Researcher: The target is an HTH merR-type domain-containing protein from Acidithiobacillus caldus.

Target sequence: MRDAGYRIGEVAKIAGVHVETVRFYERQGIIHQPVKPPTGIRRYSLESIDRIRFVKHAQALGFTLQEARDLLALRTRASGSCERVQVQATRKLQLVQEKLAALQRLEKTLTSFLEECGRPGRPTTEECPVLQALGGEEDDGAGPLHVRGRSL

Starting binder: DEDDELFTYQEVMDFIDKNYGDEEIKEKAKKYFVSFATQNGMMSPLEPEKESFSKGFIKEFLKDFKKKFLQ

Modeller: All structures and binding effects discussed here are inferred by computation rather than observed.

Researcher: The first candidate is Q39E, in the binder's second helix, where the backbone of Q39 hydrogen-bonds to target K56. What happens?

Modeller: Predicted affinity increases, and this becomes the current lead. E39 loses that bond and only grazes target G16 and K56, while binder E60 settles against target E20 despite their like charges. These contacts do not readily explain the gain.

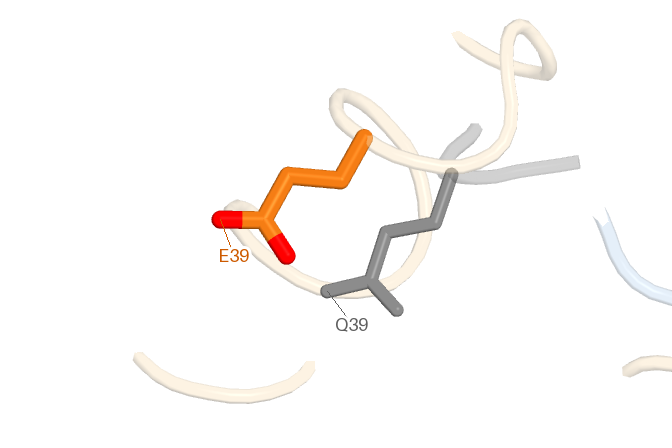
Q39E, with no target residue near enough to draw; close-ups show the old side chain in gray, the new one in orange and target residues in blue. These views use one predicted model apiece and draw its polar contacts as dashes; the text follows the consensus of the predictions, so the two can differ.

Researcher: Binder loop residue E51 rests against target T64 and hydrogen-bonds to the backbone of L65. What does E51K do?

Modeller: It is expected to be a much weaker binder, and no reliable bound arrangement emerges. Lysine's side chain cannot accept a hydrogen bond from a backbone amide, so the replacement probably removes an anchor.

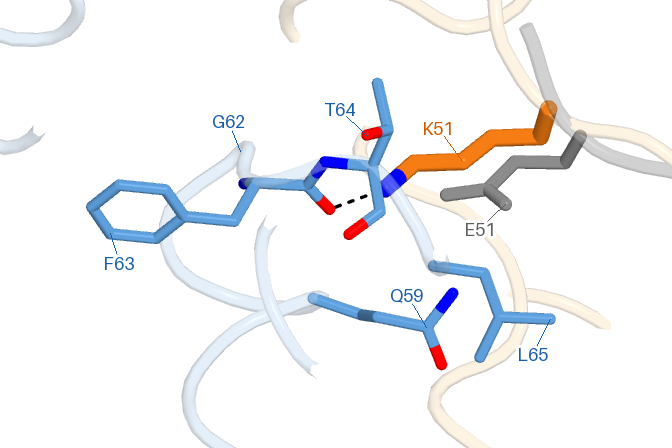
E51K beside target Q59, T64 and L65.

Researcher: In the same loop, E47 touches target T64 and L95 and forms a salt bridge with K92, close to the like-charged E67. How does E47D fare?

Modeller: Predicted affinity is about the same, so the current lead keeps E47. Aspartate loses the L95 contact but retains T64 and the salt bridge, still near E67. Keeping the charge may be enough to make the shorter side chain tolerable.

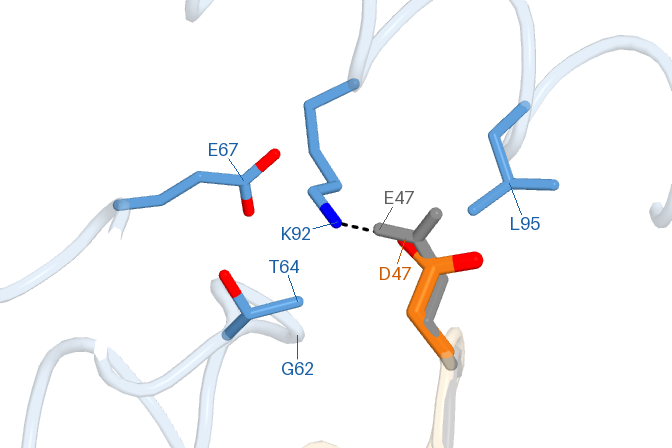
E47D with target T64, E67, K92 and L95.

Researcher: Its binder neighbour L46 lies against target G62 and K99, with its backbone hydrogen-bonded to K99. What about L46K?

Modeller: Predicted affinity decreases sharply, and the binder cannot be placed with confidence. A likely reason is that a hydrophobic contact gives way to a positive charge beside the target's own lysine.

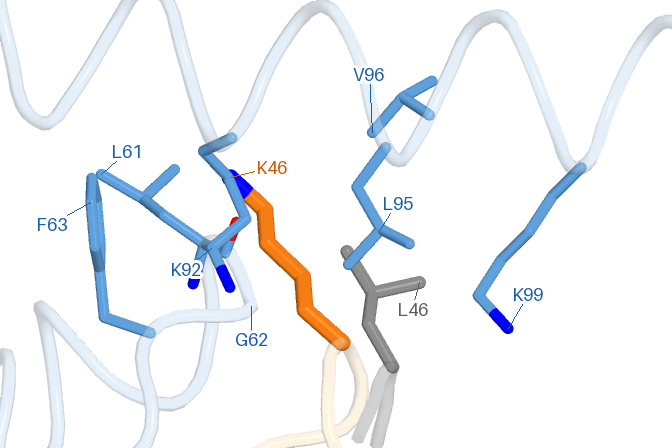
L46K laid onto the earlier design's pose, with target G62, L95, V96 and K99.

Researcher: N40, in the binder's second helix, touches target V17 and H18 and hydrogen-bonds to the H18 backbone. What follows from N40D?

Modeller: This candidate is expected to be a stronger binder and becomes the current lead. D40 keeps those contacts and adds hydrogen bonds to the side chains of target H18 and T21, while binder M42 now meets target Y25. A carboxylate, which accepts hydrogen bonds through both oxygens, seems well suited to this cluster of donors.

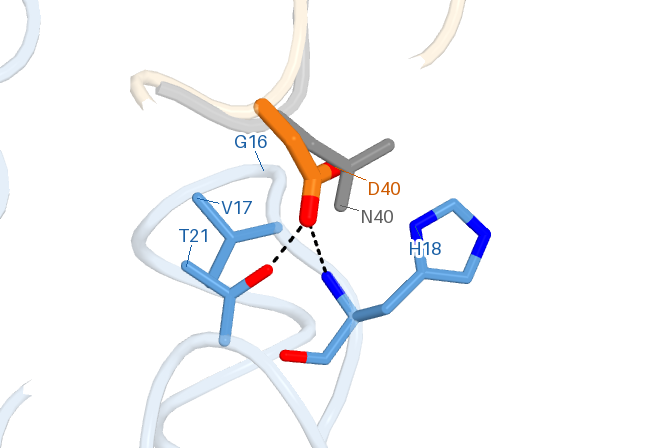
N40D with target V17, H18 and T21.

Researcher: Suppose D40K, E47V and F57Y come together. Binder D40 bonds to target H18 and T21, E47 pairs with target R91 and K92, and F57, in the third helix, brushes target E20 and T21.

Modeller: There is a large decrease in predicted affinity, with no dependable model of the complex. Losing the hydrogen bonds and salt bridges of the acidic residues is a plausible cause, but no single replacement can be blamed.

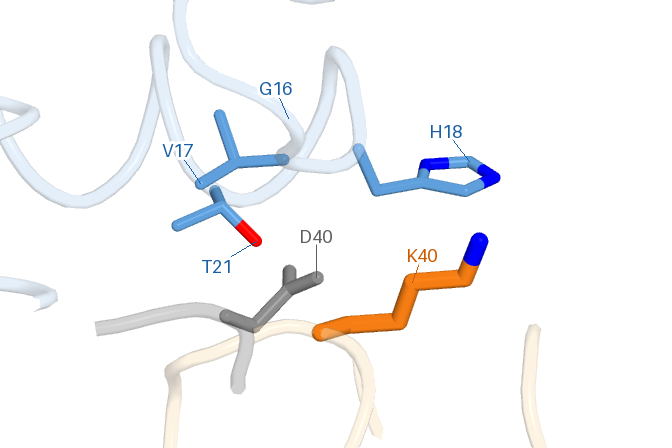
D40K, one of the combined replacements, with target V17, H18 and T21.

Researcher: D4, in a loop near the binder's N terminus, has only a glancing contact with target R27. Does D4N matter?

Modeller: Predicted affinity hardly moves, and the replacement is not kept. N4 touches R27 just as lightly, suggesting that this charge contributes little. Binder E47 also loses its salt bridge to target R91 without evident cost.

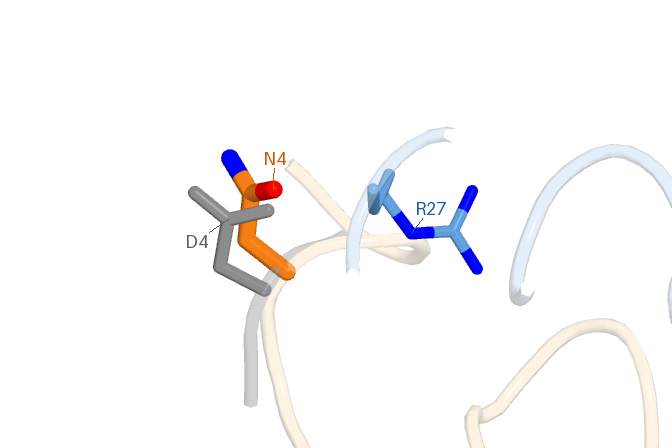
D4N beside target R27.

Researcher: Binder loop residue G41 hydrogen-bonds through its backbone to target Y25. What is the effect of G41D?

Modeller: A far weaker binder is expected, and its position on the target is uncertain. Glycine takes little room and allows backbone angles that other residues disfavor, so aspartate may crowd the site or distort the turn.

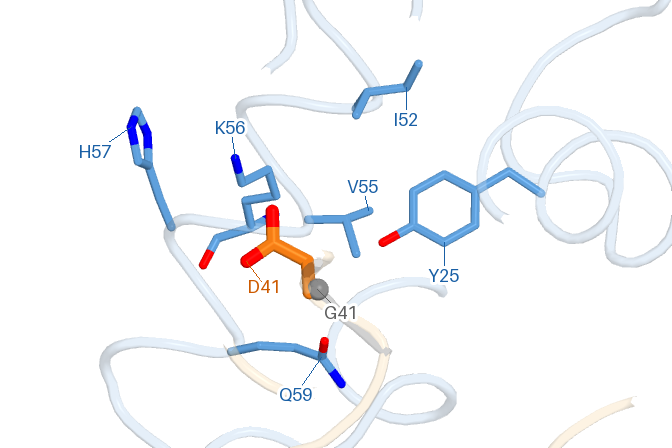
G41D laid onto the earlier design's pose, with target Y25, K56 and Q59.

Researcher: S35, in the binder's second helix, has no consistent contact with the target. What about S35E?

Modeller: Predicted affinity is essentially unchanged, so serine stays. Glutamate finds no steady partner either, which probably explains the indifference.

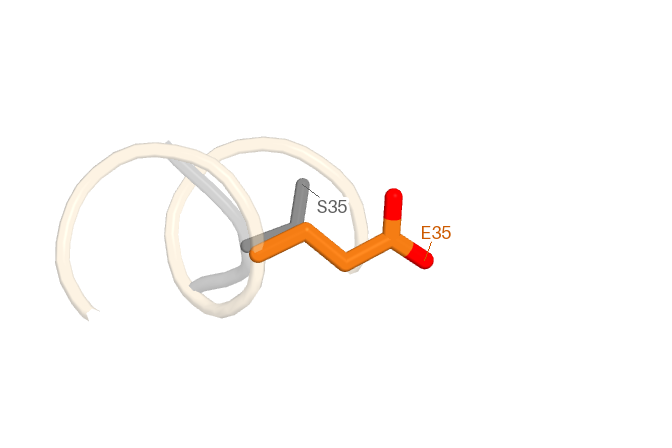
S35E, with no target residue near enough to draw.

Researcher: In the current lead, E51 hydrogen-bonds to target Q59 and the L65 backbone, and touches T64. How does E51I compare?

Modeller: Predicted affinity decreases greatly. I51 only skims target F24, and binder M42 loses its backbone hydrogen bond to target Q59. Isoleucine and lysine both lack a side-chain acceptor, which points to glutamate's hydrogen bonds as the important feature.

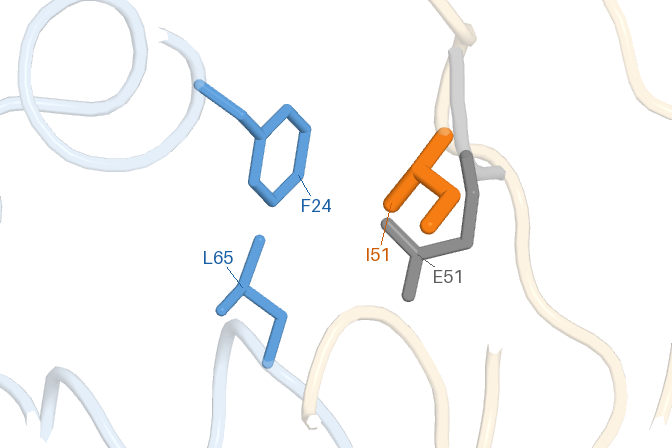
E51I with target F24 and L65, the old binder laid onto the new pose.

Researcher: And D40A, where the binder's aspartate touches target V17 and bonds to H18 and T21?

Modeller: That is expected to be a weaker binder, so D40 stays. Alanine still touches H18, and its backbone bonds to T21, but the carboxylate's hydrogen bonds are gone. New contacts elsewhere, including a salt bridge from binder D4 to target R27, apparently do not compensate.

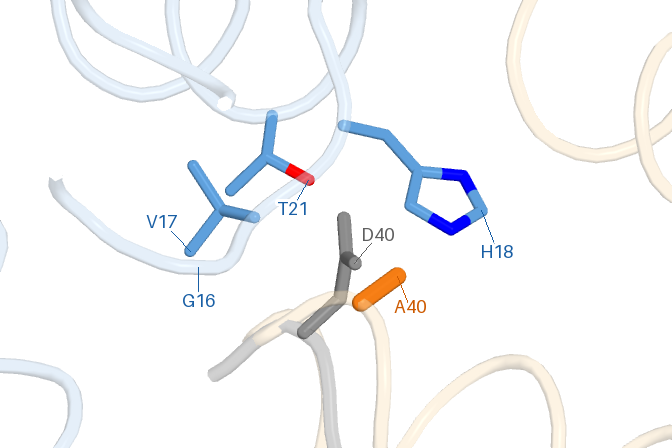
D40A with target V17, H18 and T21.

Researcher: Binder F57 makes only faint contact with target E20 and T21. What does F57Y do alone?

Modeller: It leaves predicted affinity about level, and the current lead stands. Tyrosine's contact with both residues is equally faint, so the added hydroxyl seems to offer little here.

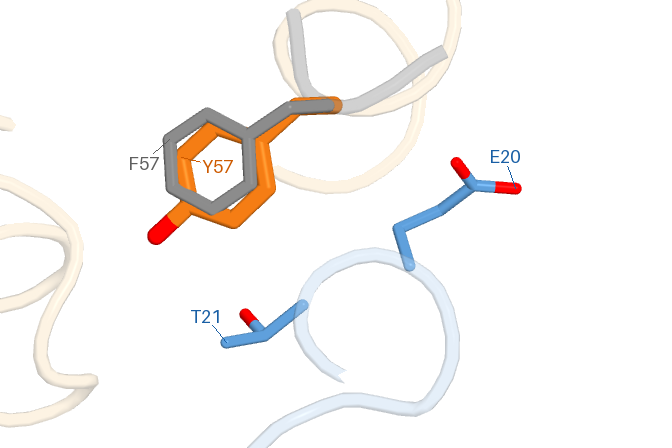
F57Y with target E20 and T21.

Researcher: Another candidate combines G41Y, E51I and G56Y. Binder G41 bonds to target Y25, E51 bonds to target Q59 and L65, and G56, in the third helix, just reaches target E20. What is the result?

Modeller: It is expected to be a much weaker binder, with no trustworthy placement on the target. E51I is already very damaging alone and could account for this, so the effects of the tyrosines cannot be separated out.

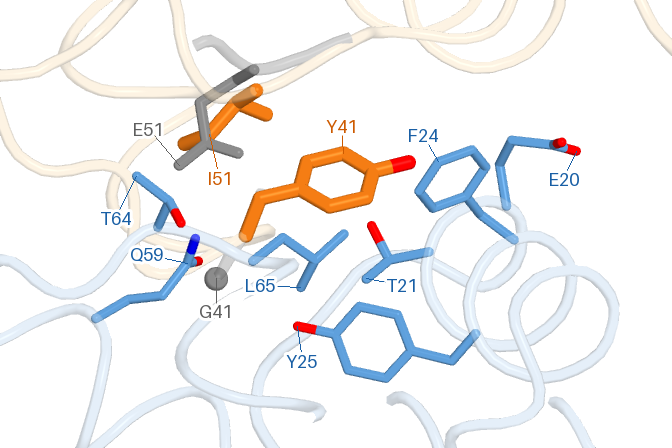
G41Y and E51I laid onto the earlier design's pose, with target Y25, Q59, T64 and L65.

Researcher: What about F57I, replacing the binder ring that grazes target E20 and T21 with a branched side chain?

Modeller: There is no appreciable change in predicted affinity, and it is not carried forward. I57 sits more closely against both residues, while binder E47 loses its salt bridge to target R91. Position 57 may simply tolerate several bulky side chains.

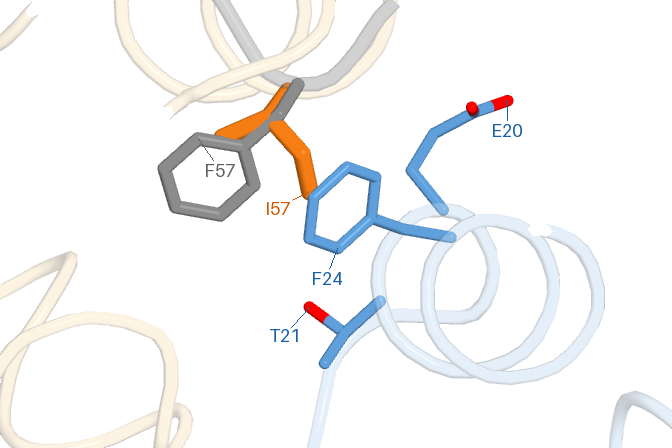
F57I with target E20, T21 and F24.

Researcher: E60, in the binder's third helix, lies against target E20. How does E60G fare?

Modeller: Predicted affinity decreases, so the current lead is retained. Glycine makes no lasting target contact, and the bridge from binder E47 to target R91 is lost. Packing from position 60 may help despite the like charges, and glycine may also loosen the helix.

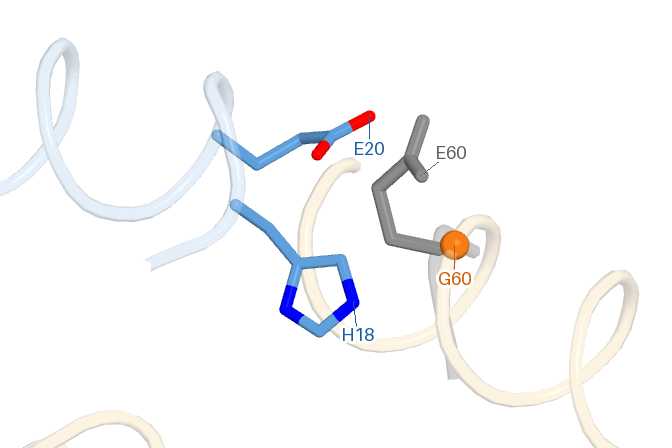
E60G with target H18 and E20.

Researcher: Consider F15V, F57Y and E60M together. Binder F15, in the first helix, has no steady target contact, F57 brushes target E20 and T21, and E60 rests on target E20.

Modeller: Predicted affinity increases, and all three enter the current lead. V15 still has no steady contact, Y57 leans on target E20, and M60 spans target H18 and E20. Methionine plausibly supplies packing without charge repulsion, but although F57Y alone is neutral, the gain cannot be assigned to any one replacement.

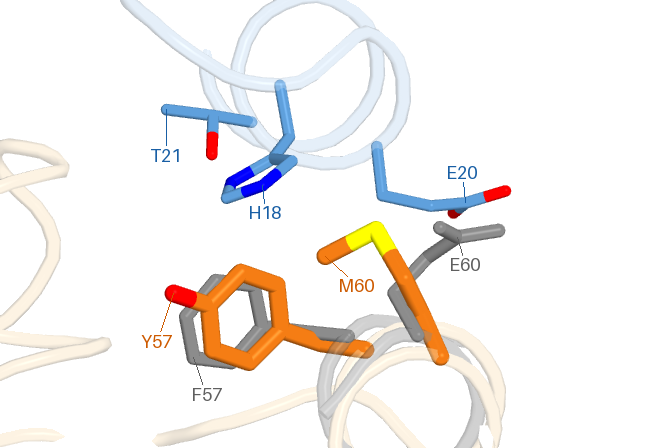
E60M and F57Y with target H18, E20 and T21.

Researcher: Which design is best overall?

Modeller: That one, carrying F15V, Q39E, N40D, F57Y and E60M. It is expected to be a much stronger binder than the starting design, and its interface is predicted with confidence.

Final binder: DEDDELFTYQEVMDVIDKNYGDEEIKEKAKKYFVSFATEDGMMSPLEPEKESFSKGYIKMFLKDFKKKFLQ

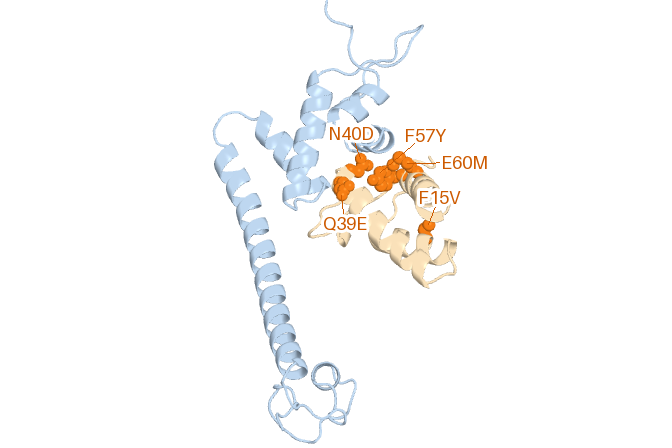
The whole final complex, with the target in pale blue, the binder in pale orange and side chains that differ from the start as orange spheres.

Researcher: What does this target want from a binder?

Modeller: The predictions favor an interface carried by binder positions 40 to 51. Aspartate at 40 accepts hydrogen bonds from target H18 and T21, glycine at 41 brings its backbone to target Y25, and leucine at 46 covers target G62 and K99. Glutamate at 51 bonds to target Q59 and the L65 backbone, while either acidic residue at 47 can pair with target K92. Binder M42 lies on target T21 and F24, and binder S44 bonds to the backbone of target G62, though no candidate varies them.

At the edge, the predictions favor glutamate over glutamine at 39, for unclear reasons, and a side chain at 60 long enough to reach target E20, possibly best uncharged. Binder positions 4, 35 and 57 tolerate the single replacements tried. The choices to avoid are lysine at 46, lysine or isoleucine at 51, aspartate at 41, alanine at 40 and glycine at 60.